# A Minibinder on a DUF4139 Domain, Replacement by Replacement

Our target is a DUF4139 domain-containing protein from Actinomycetes; the sequence shown may be just one domain of it. Both the structures and the outcomes I describe are computed, not measured.

Target sequence: MWAPGEERELALGVDDRIRVERELVRRNASKATLGSARRVEMEYTITVANHGTRPTVVTVLDRLPIARDTTLTVRDTVLKPPPAERGDLGILTWKLDLAPQATTTITLGYRVEAPKGVTVFGLPD

The binder is a minibinder of 64 residues.

Starting design: GVRFTLDVELTGDDPVELVIEFVINPDLEPDPDGRPRYYDESVYIRRADGTLLAQVTARVRVAQ

Predicted complex (target, then binder):
Amino acid sequence: MWAPGEERELALGVDDRIRVERELVRRNASKATLGSARRVEMEYTITVANHGTRPTVVTVLDRLPIARDTTLTVRDTVLKPPPAERGDLGILTWKLDLAPQATTTITLGYRVEAPKGVTVFGLPD
Amino acid sequence: GVRFTLDVELTGDDPVELVIEFVINPDLEPDPDGRPRYYDESVYIRRADGTLLAQVTARVRVAQ
């Protein structure tokens, strides 16, 4: 009889494992100017790790927010590494060649500014 | 903040190709003043042929 805390998992028949993490690492909300204009800065880290034994090609799709109001300004503050593609609707494409046991980190940062009286929503807290 | 961690196990032949897509879906029923109360964040992991290997969706509350 096994003790309750001694369960173990055996991963039989599995050759490759890819770990994906996405984390909001910085969120700043502040007044940009006198009179309460708003600025929101966000920064995400995406980590893709090839824990397998074979090279793996990974395409990562993420997105910048789209300003639906002409009074809003959206600007990337960091895109590292540079994406292979920046398409319509703010879609960002990275193509990663991951050797066995390699890890790649993407940093995605942006800033949204709105004038006084305009509320910015739809962003993570 | 919000953090996603996924492990995907692959089987099959070389080469291995994956597509990882992060998607944000807005709250379809916001507060009466038009402010969203939450949004859904999804991650989809597919093989190059379009086969879905993993999906996670999290509902994220918008800070007041």

The site centers on two target strands, Asp16 to Leu24 and Thr56 to Arg63. The first is rich in charge, with Arg17, Arg19, Glu21, Arg22 and Glu23. Val20, Val48 and Val58 form a greasy patch, and loops around Pro65 to Leu72 and Val118 to Asp125 border the site. The binder's first strand pairs with the first target strand, and its second strand with the other. This starting design is the current lead.

## Step 1: p.Phe22Lys

If we introduce p.Phe22Lys, what we should see is steady binding: the prediction puts it about level, and the lead stays. Binder Phe22, on the second strand, packs on target Arg22, Ile46, Val60 and Asp62, and its backbone bonds with Leu61. Lys22 keeps only the packing on Arg22, a like charge. But the pose shifts, and binder Asp27 gains a salt bridge with target Arg63, which may help offset the loss.

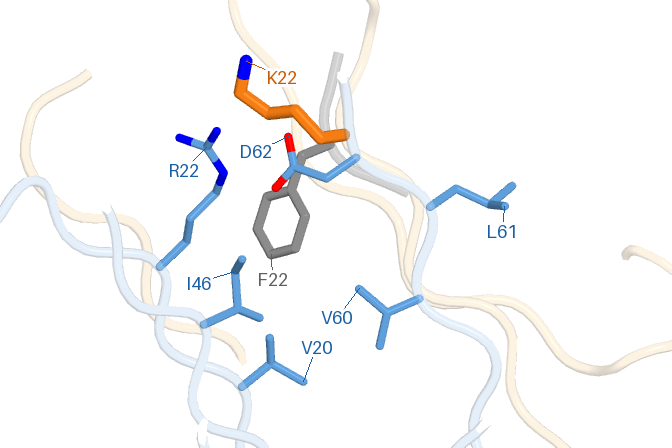
Close-up of p.Phe22Lys, with the old side chain in gray, the new one in orange, and target residues including Arg22, Ile46 and Val60 in blue. Dashes in these pictures mark polar contacts in a single prediction; the text follows the consensus of the predictions, so the two can differ.

## Step 2: p.Val19Ser + p.Ile20Pro + p.Arg61Trp + p.Val62Pro

On the matter of these four replacements, predicted binding suffers badly, and the lead stays. In the lead, Val19 packs on target Leu61, while Ile20 covers Val20, Val48 and Val58. Arg61 and Val62 only graze Asp125 and Leu123. The variant gives no placement firm enough to read contacts from. Proline generally sits poorly within a strand, which may matter at position 20, but the four changes cannot be separated.

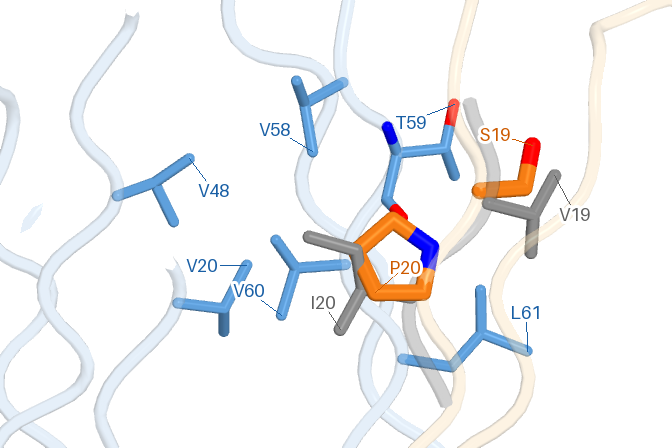
Close-up of p.Ile20Pro and p.Val19Ser, with target Val20, Val48, Val58 and Leu61 among the residues drawn.

## Step 3: p.Leu6Ala + p.Glu9Asn

Set against the current lead, this pair is predicted to outperform it, so both replacements carry forward. They sit on the binder's first strand. Position 6 bonds backbone to backbone with target Val20 before and after; its side chain makes no listed contact. Glu9 brushes Asp16 and Arg17, and Asn9 also reaches Asp15. Removing a negative charge near those aspartates may help, though the pair does not tell us which change matters.

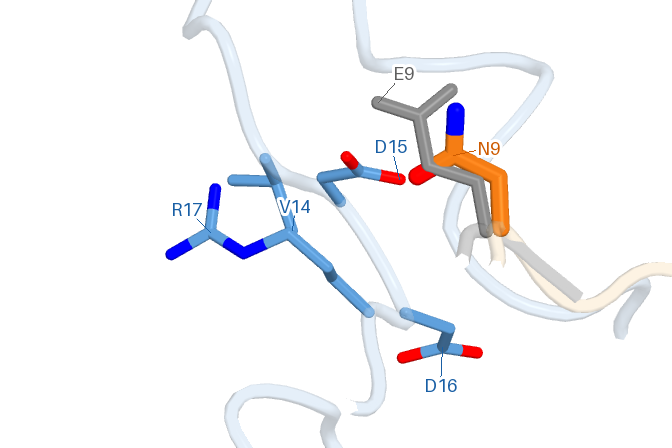
Close-up of p.Glu9Asn, with target Val14, Asp15, Asp16 and Arg17 drawn.

## Step 4: p.Arg3Gln + p.Leu28Val + p.Arg61Leu + p.Gln64Asn

These four together: a worse binder, by prediction, and the lead stays. Gln3 still packs on target Glu23 but loses the salt bridge. Leu61 loses every contact Arg61 has with Asp125, salt bridge included. Val28 loses the loop contacts of Leu28, among them Pro65, Val112 and Leu123, and position 64 loses its light touch on Thr119 and Val120. The pose also shifts. Giving up two positive charges that face acidic residues is a plausible cost, but not an isolated one.

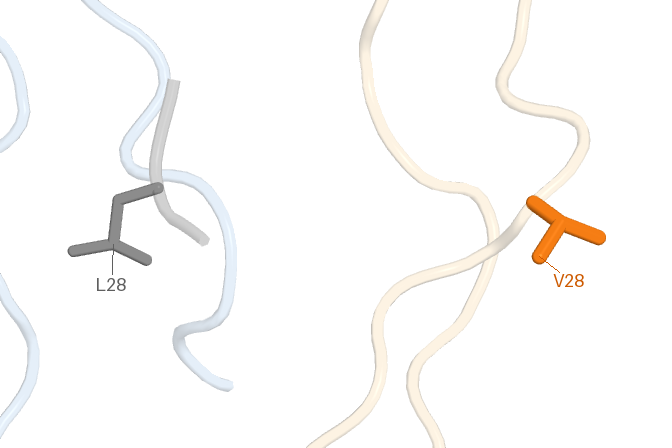
Close-up of p.Leu28Val, with the old binder laid onto the new pose and no target residue close enough to be drawn.

## Step 5: p.Leu18Tyr + p.Phe22Glu + p.Asp27Asn + p.Arg37Lys

We classify this mutant as strongly affinity-reducing, again by prediction; the lead stays. Before the change, Leu18 packs on target Ile18 and Thr56, Phe22 on Ile46 and Val60 among others, and Arg37 on Phe121. Asp27 forms a salt bridge with Arg63. Afterward there is no reliable pose to inspect. Asn27 lacks the negative charge that pairs with Arg63, which may contribute, but four changes arrive at once.

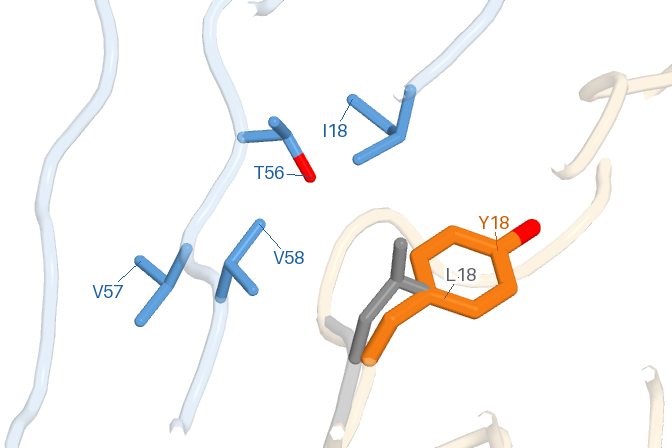
Close-up of p.Leu18Tyr, with target Ile18, Thr56, Val57 and Val58 drawn.

## Step 6: p.Ala6Asn + p.Phe22Lys

If we introduce this pair, what we should see is far looser binding, so the prediction leaves the lead in place. Ala6 meets target Val20 through its backbone, and Phe22 has the broad packing we already know. The variant yields no dependable pose. Lys22 alone was about even in the starting design, so either Asn6 or the changed background could be responsible. The contacts cannot settle it.

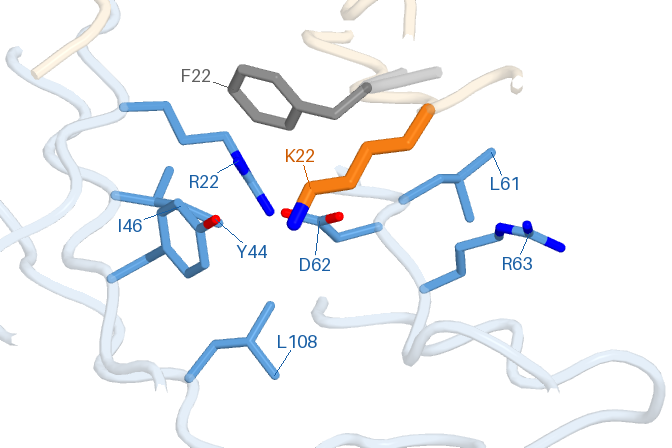
Close-up of p.Phe22Lys, with the variant laid onto the earlier design's pose and target Arg22, Ile46, Leu61 and Asp62 among the residues drawn.

## Step 7: p.Phe4Leu

On the matter of p.Phe4Leu, predicted binding improves, and the replacement carries forward. It stands alone, so the gain is its own. Position 4, on the first strand, keeps its backbone bond with target Arg22 but loses the packing of Phe4 on that residue. Nearby, Val2 gains a backbone bond with Leu24, and Arg3 now packs on Glu21. The smaller side chain may let this end of the strand settle better.

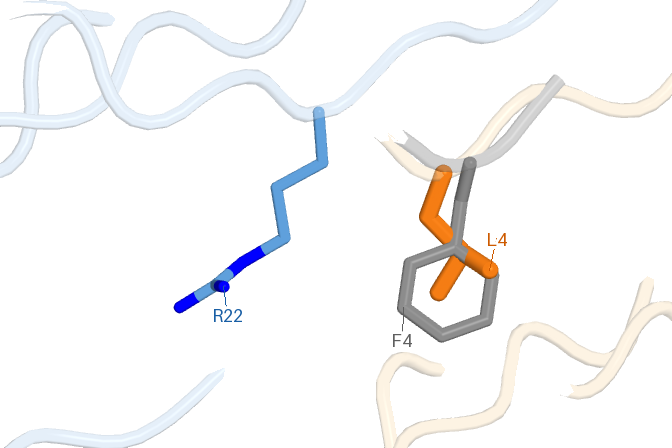
Close-up of p.Phe4Leu, with target Arg22 drawn.

## Step 8: p.Val8Ala

Set against the current lead, p.Val8Ala is predicted to match it, and the lead stays as it is. Position 8 lies mid-strand. Its backbone bond with target Ile18 survives, while the side chain's packing on Ile18 goes. Elsewhere, binder Leu10 gains packing on Asp16 and Ala63 loses Asp125. The small valine side chain seems to add little here.

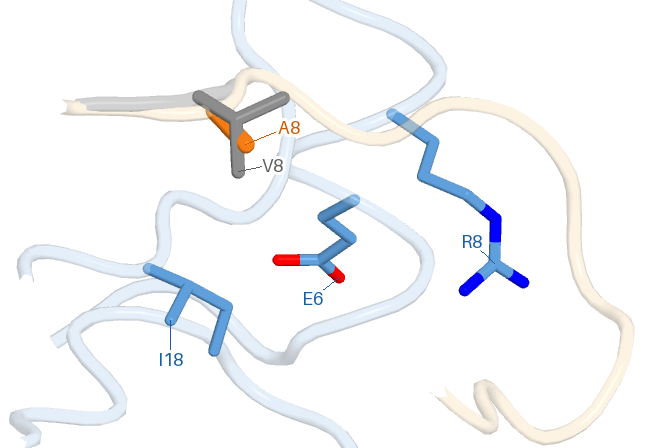
Close-up of p.Val8Ala, with target Glu6, Arg8 and Ile18 drawn.

## Step 9: p.Ile20His

p.Ile20His: a much worse binder, according to the prediction, and the lead stays. Ile20, on the second strand, packs on target Val20, Val48 and Val58, and its backbone bonds with Thr59 and Leu61. With His20, no trustworthy pose emerges. This is a single replacement, so the drop belongs to it. The likely reason is polarity: histidine is a poor match for a patch of three valines.

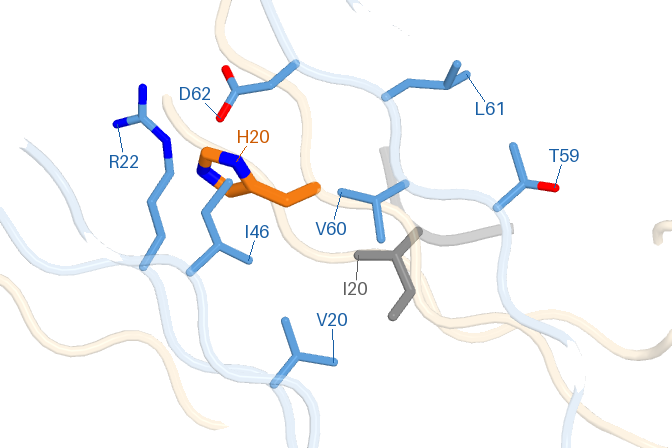
Close-up of p.Ile20His, with the variant laid onto the earlier design's pose and target Val20, Thr59, Val60 and Leu61 among the residues drawn.

## Step 10: p.Leu10Met + p.Leu18Met + p.Leu28Ile + p.Arg47Glu

This mutant classifies as affinity-reducing in the prediction, and the lead stays. Met10 keeps target Ile18 and adds Asp16; Met18 keeps Ile18 and Thr56 and adds Val58. Ile28 gives up Gly122 and Leu123 but picks up Leu72. Position 47 has no steady target contact either way. The exchanges look nearly balanced, so the contacts do not explain the drop.

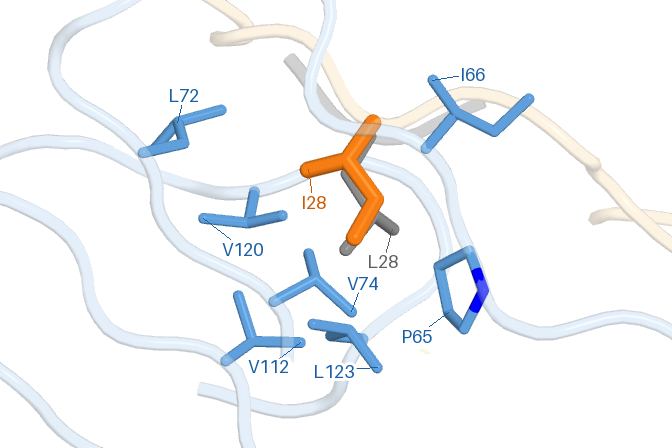
Close-up of p.Leu28Ile, with target Pro65, Leu72, Val112 and Leu123 among the residues drawn.

## Step 11: p.Val8Leu + p.Leu10Tyr

If we introduce this pair, what we should see is steady binding; the prediction is about level, and the lead stays. Leu8 keeps the backbone bond with target Ile18 but not the packing. Tyr10 keeps its backbone bond with Asp16 and its packing on Ile18, then adds packing on Asp16 and a hydrogen bond to Thr56. Binder Asp7 stops packing on Arg19. Tyrosine's polar group may make up for what is lost.

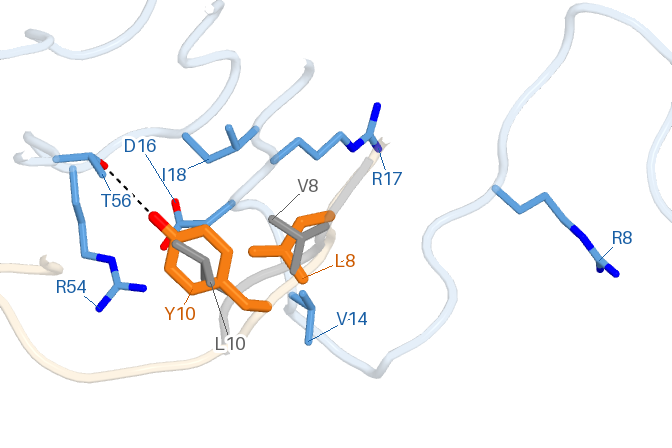
Close-up of p.Leu10Tyr and p.Val8Leu, with target Asp16, Ile18, Arg54 and Thr56 among the residues drawn.

## Step 12: p.Arg3Ala + p.Leu4Pro

On the matter of this pair, predicted binding suffers badly, and the lead stays. Arg3 packs on target Glu21 and Glu23 and forms salt bridges with both. Ala3 only packs on Glu23. Pro4 retains the backbone bond with Arg22, yet neighboring Val2 loses its own with Leu24. Losing a positive charge beside two glutamates probably hurts, though Pro4 may share the blame.

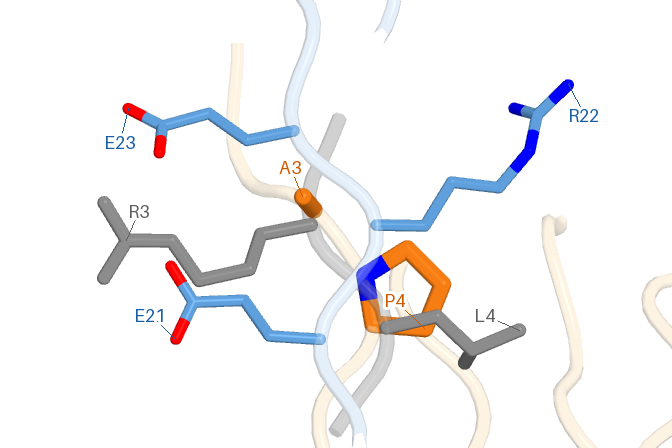
Close-up of p.Arg3Ala and p.Leu4Pro, with target Glu21, Arg22 and Glu23 drawn.

## Step 13: p.Val2Leu + p.Val8Ala + p.Gly12Pro + p.Glu29Thr

Set against the current lead, this group is predicted to outperform it, and all four replacements carry forward. Leu2 keeps the backbone bond with target Leu24 and now packs on it too. Ala8 and Thr29 keep their backbone bonds with Ile18 and Phe121. Pro12 packs on Gly13, and its backbone bonds to Arg54. The larger, greasy Leu2 may help, but the set is not separated. Ala8 alone was about even earlier.

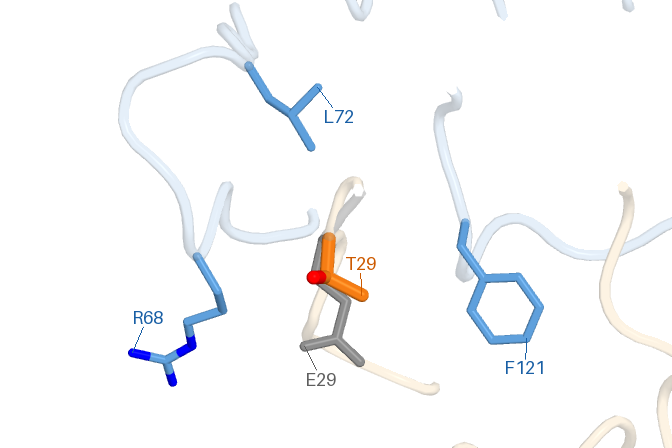
Close-up of p.Glu29Thr, with target Arg68, Leu72 and Phe121 drawn.

## Step 14: p.Ile20Leu + p.Asp27Glu

This pair: a worse binder, the prediction says, and the lead stays. Leu20 keeps all three target valines, adds Val60, and holds its backbone bonds. Glu27 keeps both the packing and the salt bridge with Arg68. By contacts alone we would expect no loss, so they leave this result unexplained.

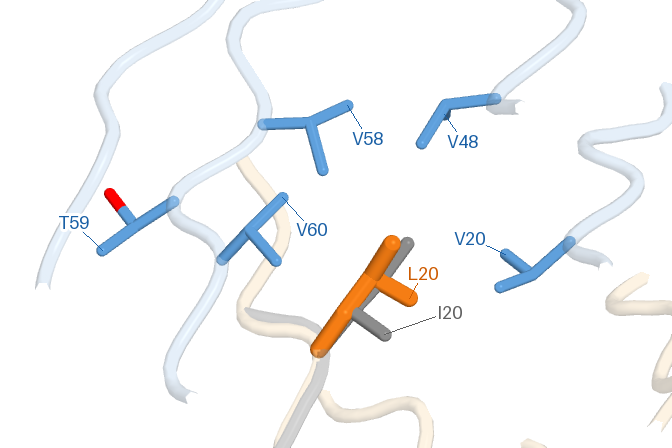
Close-up of p.Ile20Leu, with target Val20, Val48, Val58, Thr59 and Val60 drawn.

## Step 15: p.Ala8Phe

This mutant classifies as strongly affinity-reducing by prediction, and the lead stays. Phe8 keeps the backbone bond with target Ile18 and even gains packing on it. Meanwhile, binder Thr5 loses Arg19 and Ile45 loses Val20. The replacement is alone, so the drop is its own. Phenylalanine is probably too bulky for this spot.

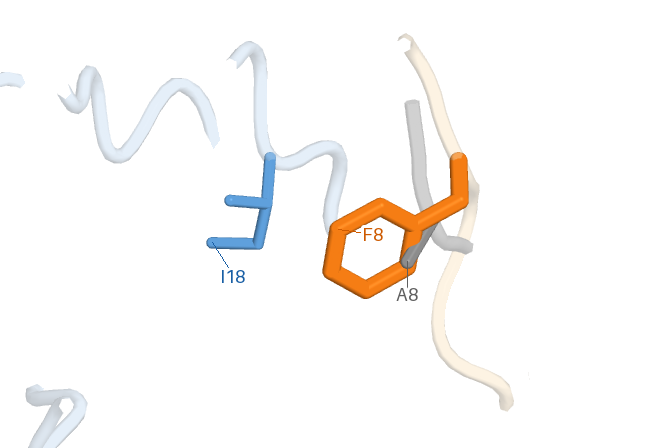
Close-up of p.Ala8Phe, with target Ile18 drawn.

## Step 16: p.Val16Gly + p.Pro30Val

If we introduce this pair, what we should see is steady binding, about level by prediction, so the lead stays. Gly16 keeps the backbone bond with target Val57 but drops the packing on Arg54, Pro55 and Thr56. Val30 keeps Asp69 and Leu72 and adds Val118. That extra greasy contact may offset the loss at 16.

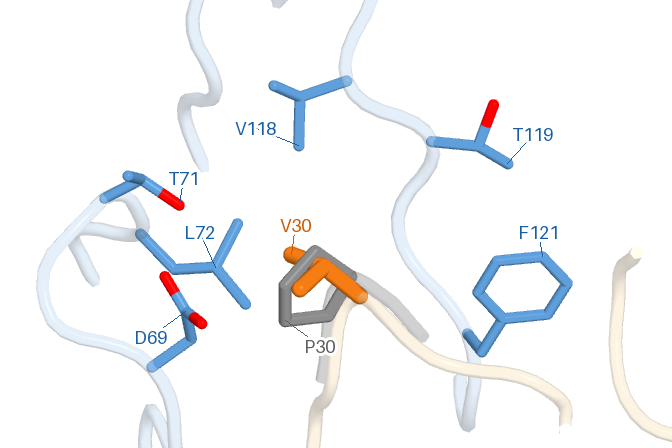
Close-up of p.Pro30Val, with target Asp69, Leu72 and Val118 among the residues drawn.

## Step 17: p.Val16Gln + p.Ile20Phe + p.Pro30Leu + p.Val62Arg

On the matter of this set, predicted binding suffers badly, and the lead stays. Gln16 gains a hydrogen bond to target Thr56 but loses Pro55. Phe20 trades Val48 for Ile18. Leu30 adds Val118, while Arg62 merely brushes Phe121 and Gly122, where Val62 packs. Phenylalanine's size may suit the valine patch poorly, but nothing here isolates it.

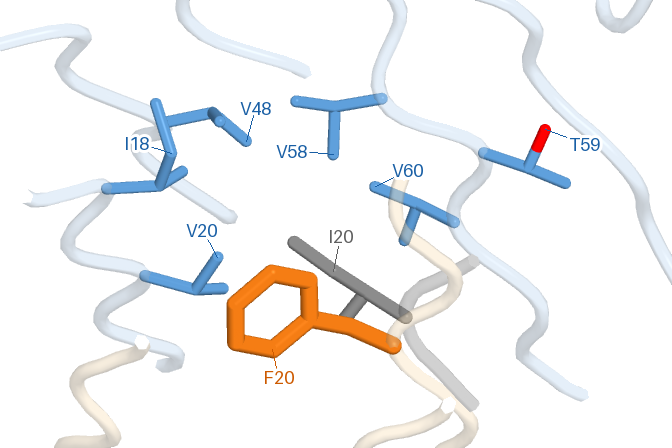
Close-up of p.Ile20Phe, with target Ile18, Val20, Val48 and Val58 among the residues drawn.

## Step 18: p.Arg3Thr + p.Phe22Tyr

Set against the current lead, this pair is predicted to fall far below it, and the lead stays. Thr3 still packs on target Glu21 and Glu23 but has no charge for the salt bridges. Tyr22 keeps Arg22, Asp62 and the backbone bond with Leu61, yet loses Val20, Ile46 and Val60. The missing charge at position 3 is a reasonable suspect, with Tyr22 not ruled out.

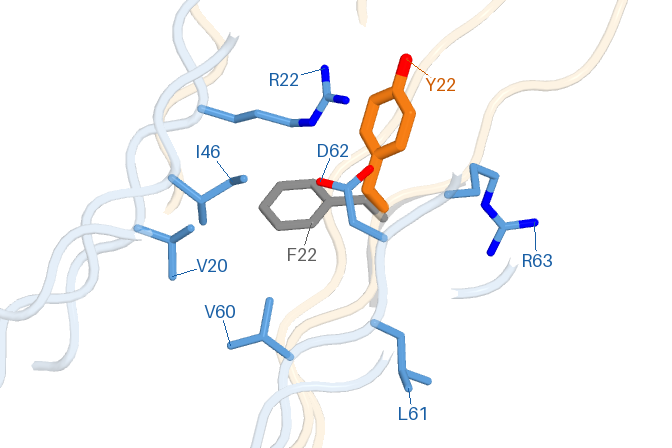
Close-up of p.Phe22Tyr, with target Val20, Arg22, Ile46 and Val60 among the residues drawn.

## Where we finish

The best design is the lead from step 13, predicted to be far better than the start. It carries p.Val2Leu, p.Phe4Leu, p.Leu6Ala, p.Val8Ala, p.Glu9Asn, p.Gly12Pro and p.Glu29Thr.

Final design: GLRLTADANLTPDDPVELVIEFVINPDLTPDPDGRPRYYDESVYIRRADGTLLAQVTARVRVAQ

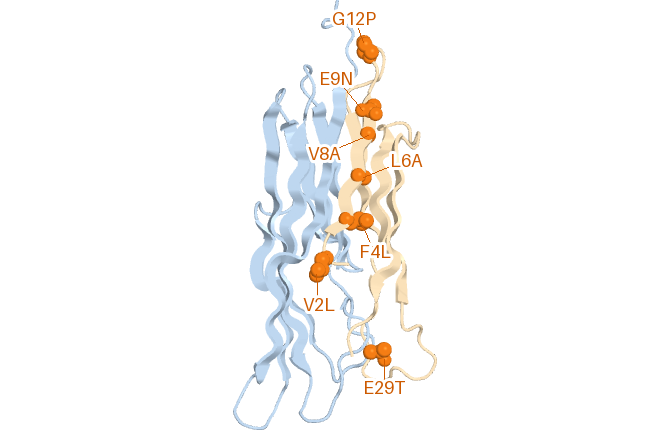
The whole final complex, with the target in pale blue, the binder in pale orange, and side chains that differ from the start as orange spheres.

## What this target wants from a binder

The predictions favor two binder strands held to the target by backbone bonds. On the first, small side chains do well: Leu4 beats Phe4, Ala8 roughly equals Val8, and Phe8 is costly. Ala6 arrives in a winning pair.

Position 20 carries the greasy core. Keep isoleucine against the three valines; histidine fails alone, and proline, leucine and phenylalanine all sit in losing sets.

Position 3 looks best as arginine, facing Glu21 and Glu23. All three uncharged substitutes fall in losing sets, though never alone. Arg61 opposite Asp125, and Asp27 near Arg63 and Arg68, deserve similar, more tentative care.

Leu18 and Leu28 are also best left alone, since every set that changes them loses. Phe22 is less clear: lysine is tolerated once, but later sets that change it fail. Positions 10, 16 and 30 show some tolerance. Above all, avoid polar groups on the valine patch and bulk at position 8, the two clearest warnings here.